Biochemist: Which surface of the target, a bacterial transaldolase, does this 88-residue minibinder cover?

Structural biologist: It lies along an exposed, largely hydrophobic strand and reaches the helices beside it. All structures and binding effects here are computed, not measured.

Biochemist: The target sequence is MPSPELDRLWGRGHNITAILTLDQVGAVAQAVRNGPASVVSVFAGRIADTGLDPVPIMSEALDILATAPLAELLWASPREVLNIYQADAIGCHIITATNDIIRKLSLSGKDLADYSLETVQMFYDDADRAGYKL

The starting binder is DDLEIFILFRTVELPDGERWRFRIIIIRDDDDDDEVRVILVLTDLEDDGRIRSYTPSFVRYRVDRDDDDGRLTVEFDFDGRRFEIEIR

Folding the sequences together gives this model.
């Protein structure tokens, strides 16, 4: 029996991962339609790495999974804060996040002119810390 | 020490028909048995999904993990109401 401390945030139900195509989503939806609660992980970030817009693909994945009401869609491999808002807007159930993305959440709604000024100050401070010898 | 971070999107419908959408940020540190943190970000869905009320907060919560299937249940109080949300 696995220890509860070894479990992550999702339980021991069906965790289907490494999905990249809508055909795969369709096959999983059929397989879990009458089964226990499941998390279906689509590598949206890896889809984006191929130059495809993941948003329409993830939205269609949600439509397919609607036939399996106990299945939830997980947006895997987000690359930026925008992905959190995109996942929320289409009705995605779960998104993973990196520590860097969480840190950048404080930038949500940041005035871009203020952000530009702060970026210049940061470059100056880094040069000063290096002792002006660079 | 990697942090495991998930953001759950949950919608709760109240008896009067009002709907609230929760962005639930769950942060786990793998070095301690008391390190699950929950931050709630709330959106009133009846206002076109725009955020009406937003406060990132650590709420007082109880996390119960089912020994058989590992399901988490997070219980918390918000706005005088008790919420119980299952996380798969």
């Amino acid at each position: 029996m696995p220890s509860p401390e070894l479990d992550r945030l999702w339980g021991r139900g069906h965790n289907i991962t490494a999905i990249l195509t809508l055909d795969q989503v369709g096959a999983v939806a059929q397989a879990v339609r009458n089964g226990p609660a499941s998390v279906v992980s689509v590598f949206a970030g890896r889809i984006a790495d191929t130059g495809l817009d993941p948003v329409p693909i993830m939205s269609e994945a949600l439509d397919i999974l609607a036939t399996a009401p106990l299945a939830e869609l997980l947006w895997a491999s987000p690359r930026e804060v925008l992905n959190i808002y995109q996942a929320d807007a289409i009705g995605c159930h779960i998104i993973t996040a990196t520590n860097d993305i969480i840190r950048k959440l404080s930038l949500s709604g940041k005035d871009l002119a203020d952000y530009s000024l702060e970026t210049v100050q940061m470059f100056y401070d880094d040069a000063d810390r290096a002792g002006y010898k660079l | 020490d990697d942090l495991e971070i998930f953001i759950l999107f949950r919608t709760v419908e109240l008896p009067d028909g009002e709907r609230w959408r929760f962005r639930i940020i769950i942060i786990r540190d793998d070095d301690d048995d008391d390190e699950v943190r929950v931050i709630l970000v709330l959106t009133d869905l009846e206002d076109d999904g725009r955020i009406r009320s937003y406060t990132p907060s650590f709420v007082r919560y109880r996390v119960d993990r089912d020994d058989d299937d590992g399901r988490l249940t997070v219980e918390f109080d918000f706005d005088g109401r008790r919420f119980e949300i299952e996380i798969r």

How do they meet?

Structural biologist: The binder's first strand pairs with the target's, with binder I5, I7 and F9 hydrogen bonding through their backbones to target A97, I95 and H93. Binder R10 forms a salt bridge with target E72, and binder R21 and R23 with target D88. Each step edits the baseline, the best binder so far.

Biochemist: What does the first step, F9Q/L72M, do?

Structural biologist: F9 nestles among target I84, A87, D88, H93, I94 and I95, while L72 rests on target L9. Predicted affinity falls, and no reliable binding arrangement emerges. Polar glutamine probably fills the ring's site poorly, though L72M could contribute.

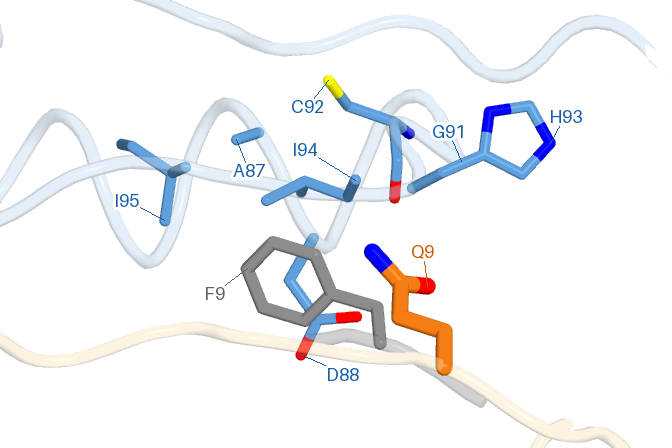
F9Q beside target A87, D88 and H93 to I95, with the old side chain gray, the new one orange and target residues blue. Throughout, dashed lines are the polar contacts of just the one model drawn; the text goes by what most predictions agree on, which may be fewer bonds.

Biochemist: And R65Q?

Structural biologist: R65 only grazes target R8. Predicted affinity is about the same. Q65 finds no lasting partner, while the binder shifts and its V63 meets target L9. The arginine seems dispensable.

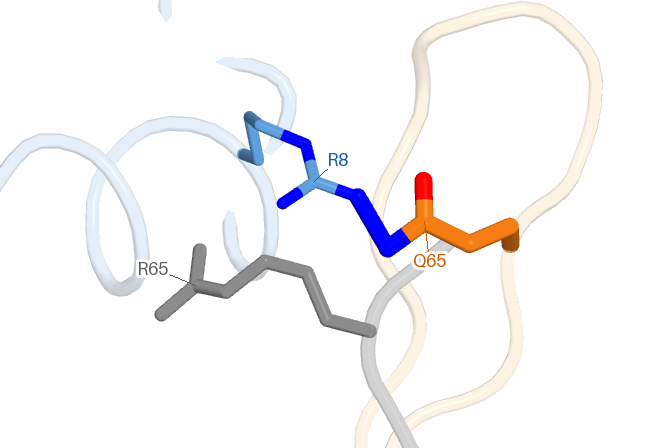
R65Q near target R8.

Biochemist: What about F9K/R65F?

Structural biologist: These replace the ring against the target's strand and that glancing arginine. The pair is expected to reduce affinity, and the binder's placement becomes uncertain. Burying lysine's charge is a plausible cost, but the edits can't be separated.

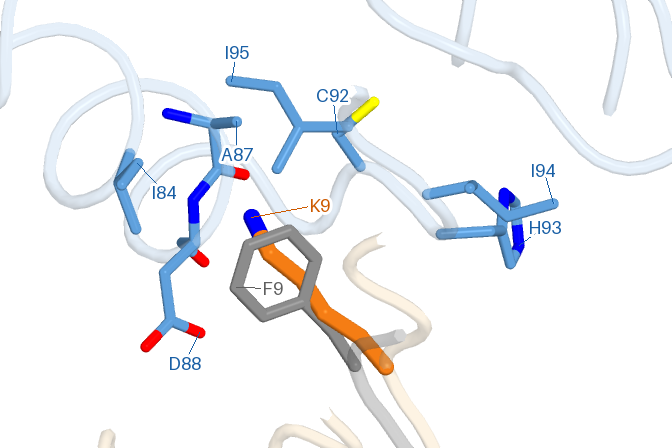
F9K with target I84, A87, D88 and C92 to I95.

Biochemist: How does I7V fare?

Structural biologist: I7 packs against target I84 and I95. The modelled interface holds its level. Valine loses I84 but retains the packing and backbone bond with I95, so a smaller branched side chain apparently suffices.

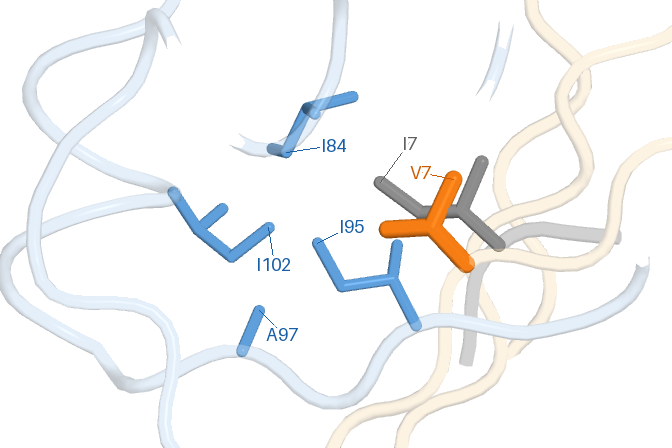
I7V among target I84, I95, A97 and I102.

Biochemist: Then G70D?

Structural biologist: G70 brushes target R12. Predicted affinity hardly moves. The aspartate forms no stable contact, so an opposite charge nearby doesn't guarantee a salt bridge.

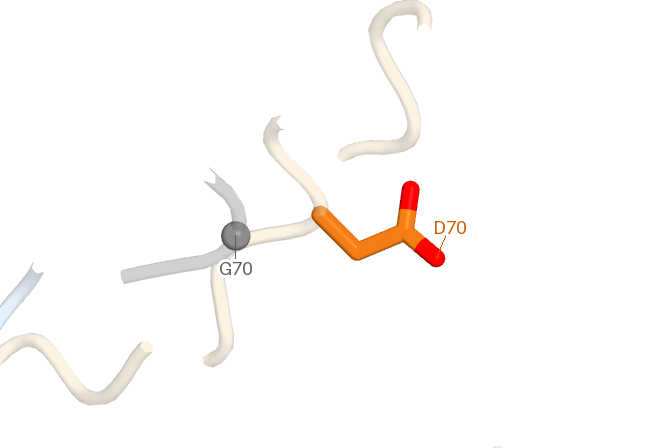
G70D, with no target residue close enough to draw.

Biochemist: What happens with L3F/F9Y?

Structural biologist: L3 skims target N99, and F9 occupies its site by target I84 and A87. The modelled interface deteriorates, with no dependable pose to inspect. Tyrosine's hydroxyl may lack room, although L3F could also be responsible.

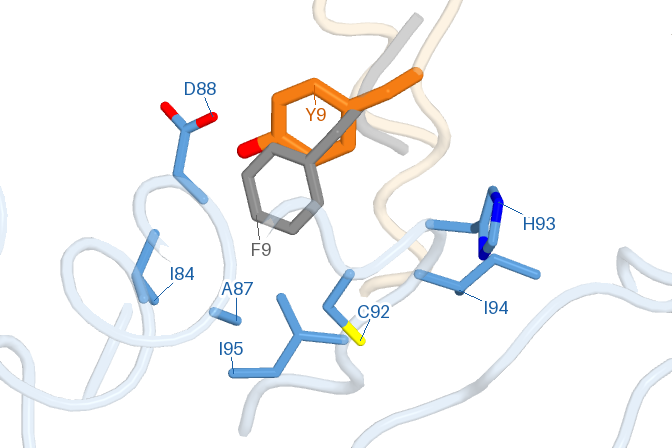
F9Y with target I84, A87, D88 and C92 to I95.

Biochemist: And F6E/I87V?

Structural biologist: F6 lies on target W10 and T96, and I87 just reaches target L9. Little change in affinity is expected. In a shifted pose, E6 leans on target I94 and V87 has no regular contact. This face of the binder's strand may be exposed enough to accept a charge.

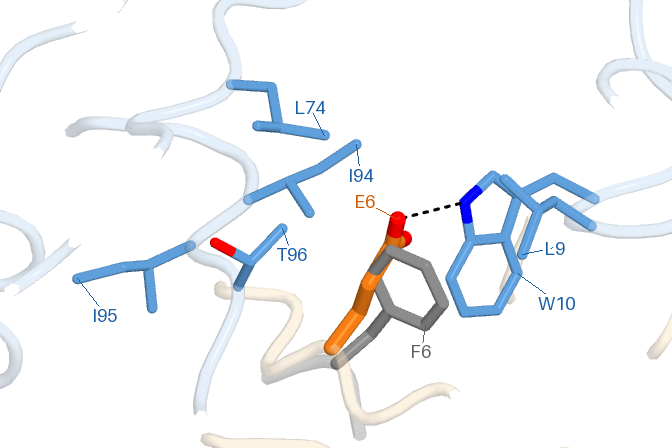
F6E near target L9, W10, L74 and I94 to T96.

Biochemist: What comes of I5V/R88H?

Structural biologist: I5 packs on target A97 and I102, while R88 grazes target L9. Predicted affinity stays level. V5 keeps both partners and the backbone bond, which probably explains the tolerance, and H88 lightly touches target R12 and N15.

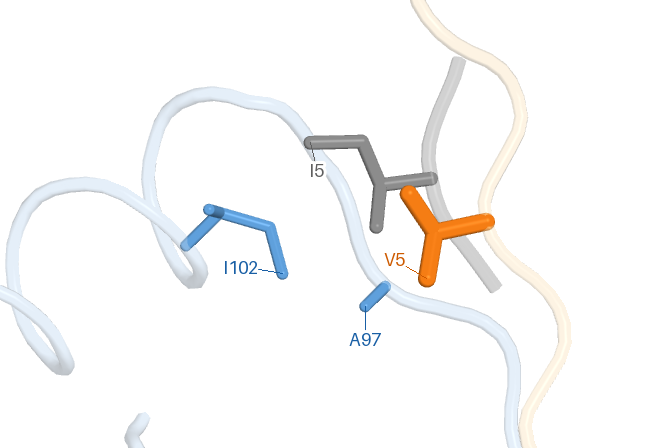
I5V beside target A97 and I102.

Biochemist: How about R28Q/R71N?

Structural biologist: R28 brushes target D7, and R71 has no consistent partner. The modelled interface is much as before. Neither replacement engages the target, suggesting that these charges contribute little in this baseline.

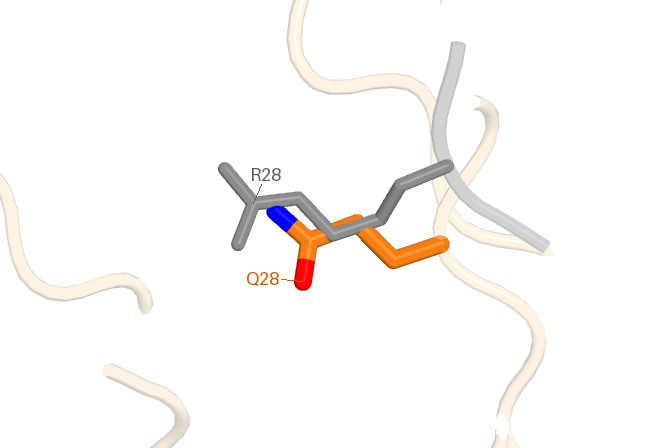
R28Q, with no target residue within drawing range.

Biochemist: And D68E?

Structural biologist: D68 sits in a loop without a regular target contact. Expected affinity is essentially unchanged. The longer acid finds no partner either, though the binder shifts, its I5 gaining target N99 and its L72 leaving target L9.

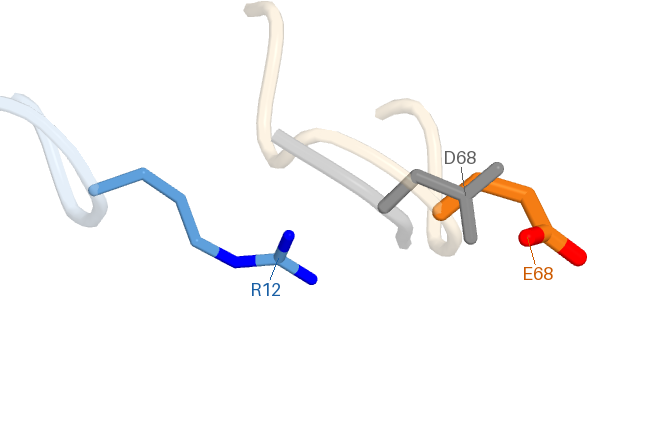
D68E near target R12.

Biochemist: What does I7M/F9Y give?

Structural biologist: Both original residues pack on target I84 and I95 and bond to the target's backbone. Predicted affinity drops, and the complex can't be modelled with confidence. Tyrosine is the suspect, being shared with L3F/F9Y, but neither step isolates it.

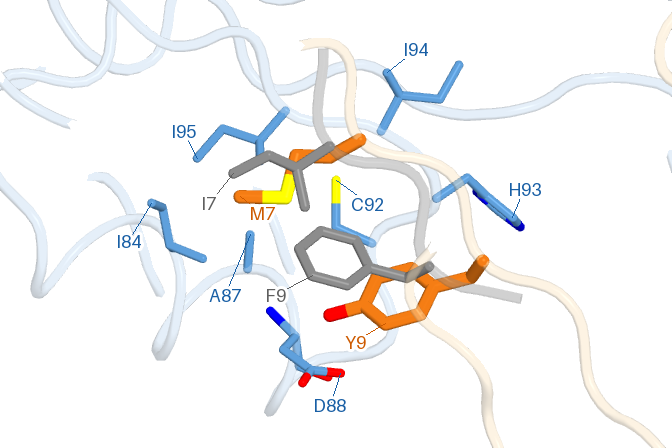
I7M/F9Y with target I84, A87, D88 and C92 to I95.

Biochemist: And L8N?

Structural biologist: L8 rests against target I94. The edit is expected to reduce affinity, leaving no trustworthy pose. Asparagine gives up a hydrophobic contact and favors strands less than leucine does, either of which could loosen the pairing.

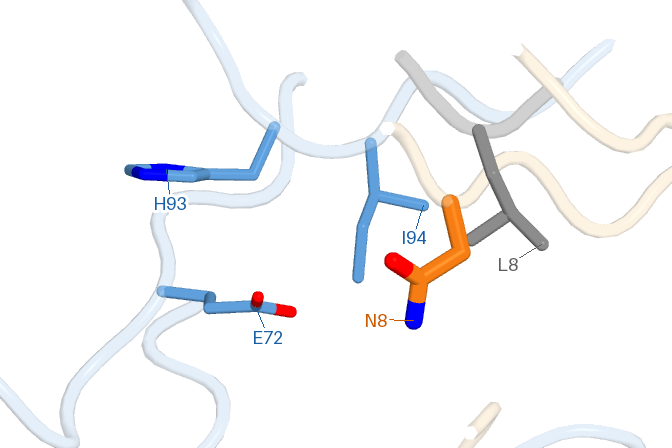
L8N near target E72, H93 and I94.

Biochemist: What does R28Q do alone?

Structural biologist: It removes the arginine that skims target D7. Predicted affinity again holds steady. Q28 makes no persistent contact, and binder F6 slips off target W10, apparently at little cost.

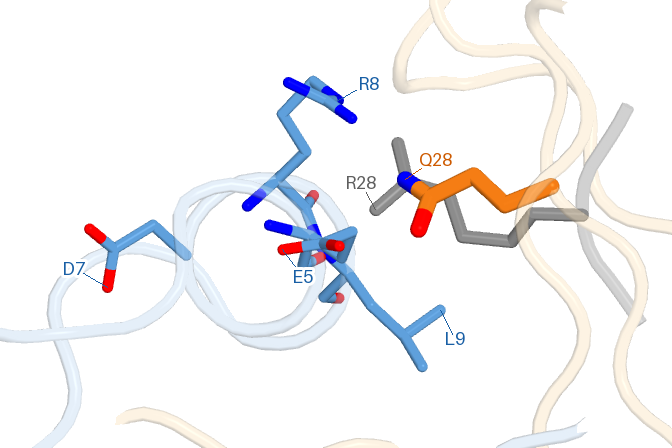
R28Q near target E5, D7, R8 and L9.

Biochemist: How does F9W turn out?

Structural biologist: The original ring sits between the target's strand and its helix residues I84, A87 and D88. The modelled interface deteriorates, and the binder has no convincing placement. Tryptophan is hydrophobic but probably too bulky here.

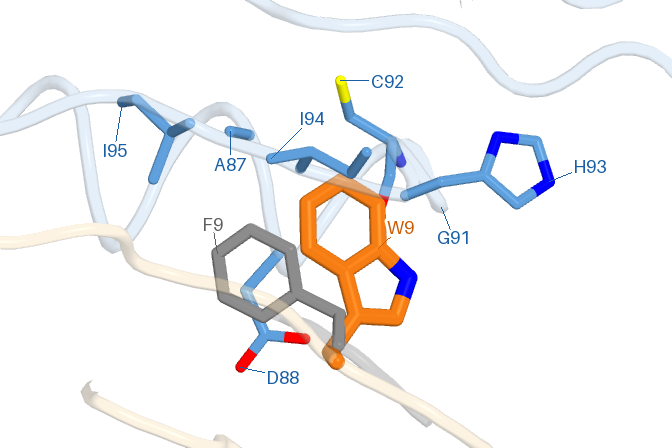
F9W with target A87, D88 and G91 to I95.

Biochemist: And F9I?

Structural biologist: It replaces the same ring in the same site. Predicted affinity falls, again without a reliable pose. Isoleucine is hydrophobic and suits strands, so the site seems to need phenylalanine's size and flat shape, a reading that fits every replacement so far.

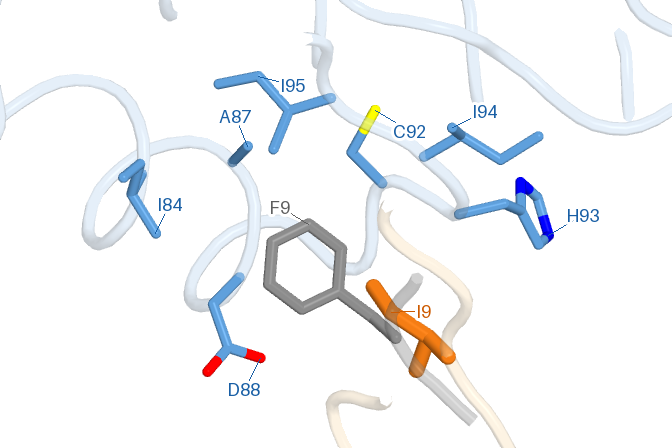
F9I with target I84, A87, D88 and C92 to I95.

Biochemist: What about D16N/R23W?

Structural biologist: D16 is a loop residue with no regular target contact, while R23 packs on target Y85 and pairs with target D88. Predicted affinity rises sharply, and this becomes the baseline. W23 packs on target I84, Y85 and D88 and hydrogen bonds to D88. The binder shifts, its I5 reaching target N99 and its R10 pairing with target D7. Tryptophan likely covers more hydrophobic surface while still offering the acid a donor. N16 stays clear of the target, but its share can't be separated.

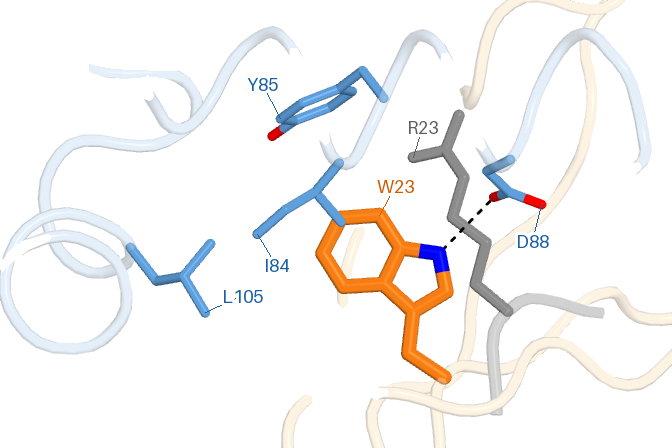
R23W with target I84, Y85, D88 and L105.

Biochemist: What does V74L do on that baseline?

Structural biologist: V74 has no lasting contact with the target. The edit is expected to enhance affinity greatly, and it is carried forward. L74 itself only grazes target L6, but the binder resettles. Its V36 packs on target L6, and its R28 lies against target D7 and bonds to that residue's backbone. Binder F9 loses target H93 and I94, including the backbone bond. The benefit seems indirect, perhaps from a better seat on the target's N-terminal helix.

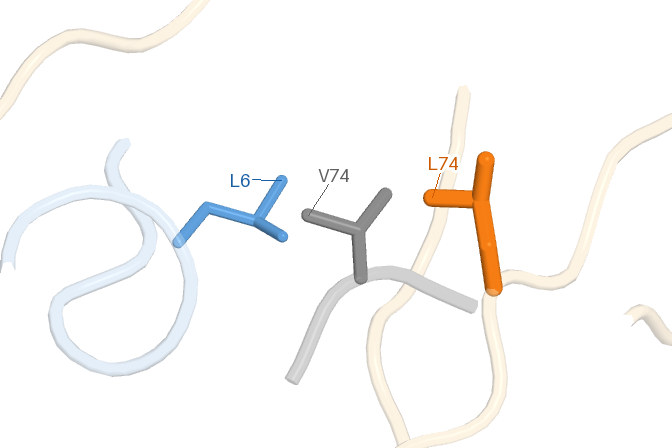
V74L near target L6.

Biochemist: And D44Q?

Structural biologist: D44 lies in a loop with no consistent target partner. Predicted affinity falls steeply. Q44 has no partner either. Binder R28 and V36 lose packing on target D7, and binder I26 leaves target W10, though F9 regains its backbone bond. The contacts don't explain how this position acts; the aspartate might support the loop's shape.

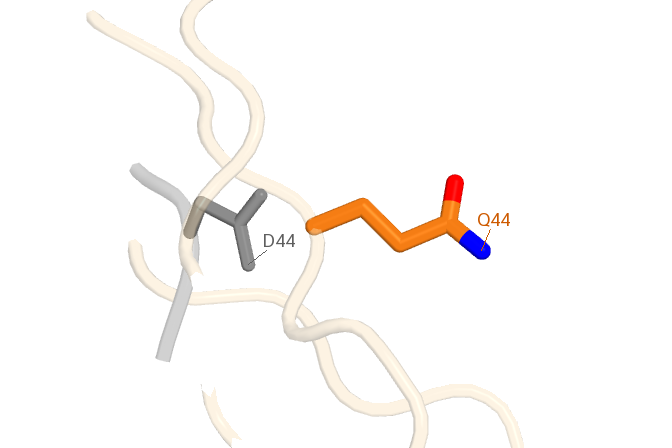
D44Q, with no target residue near enough to show.

Biochemist: What follows from L45I/R88Q?

Structural biologist: L45 has no regular target contact, but R88 now packs on target L9, A37 and E72 and forms a salt bridge with E72. The modelled interface deteriorates. Neither new residue engages the target, although binder R10 picks up E72. Losing the arginine is the likelier cause, with L45I not excluded. R88H may have been tolerated earlier because the arginine was then scarcely involved.

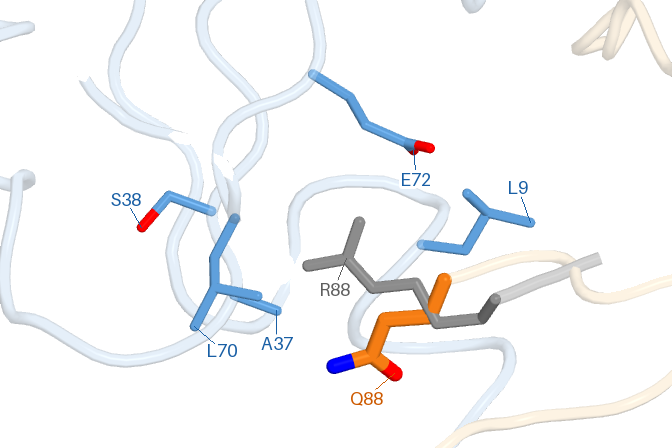
R88Q near target L9, A37, S38, L70 and E72.

Biochemist: Which design is best overall?

Structural biologist: The one carrying D16N/R23W/V74L, with a confidently modelled interface and far higher predicted affinity than the start. Its sequence is DDLEIFILFRTVELPNGERWRFWIIIIRDDDDDDEVRVILVLTDLEDDGRIRSYTPSFVRYRVDRDDDDGRLTLEFDFDGRRFEIEIR

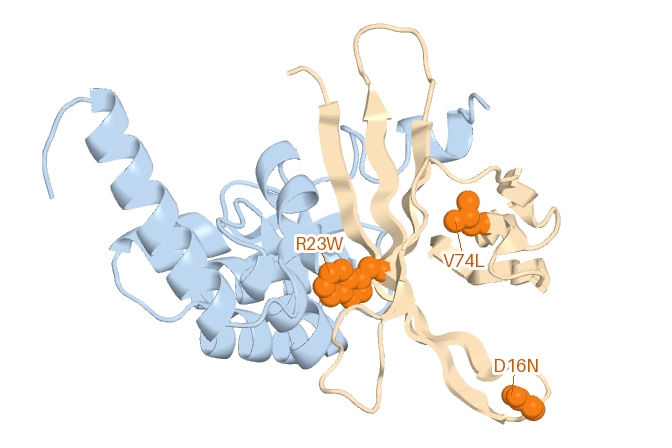
The final complex, with the target pale blue, the binder pale orange and the side chains that differ from the start as orange spheres.

Biochemist: So what does this target want from a binder?

Structural biologist: The predictions favor a hydrophobic strand paired with target I95 and A97. Binder positions 5 and 7 accept isoleucine or valine, position 8 prefers leucine to asparagine, and position 9 calls for phenylalanine against target I84, A87 and I95. Beside that strand, they favor tryptophan at 23, introduced together with asparagine at 16, covering target I84 and Y85 and bonding to D88. Leucine at 74 is favored too, with binder V36 and R28 settled on target L6 and D7, and binder R88 paired with target E72.

The edits to avoid, by these predictions, are larger, smaller or polar replacements for binder F9, asparagine at 8, glutamine at 44 and probably glutamine at 88. Most edits at the fringe change little, but positions 44 and 74 suggest that a residue with almost no target contact can still matter greatly.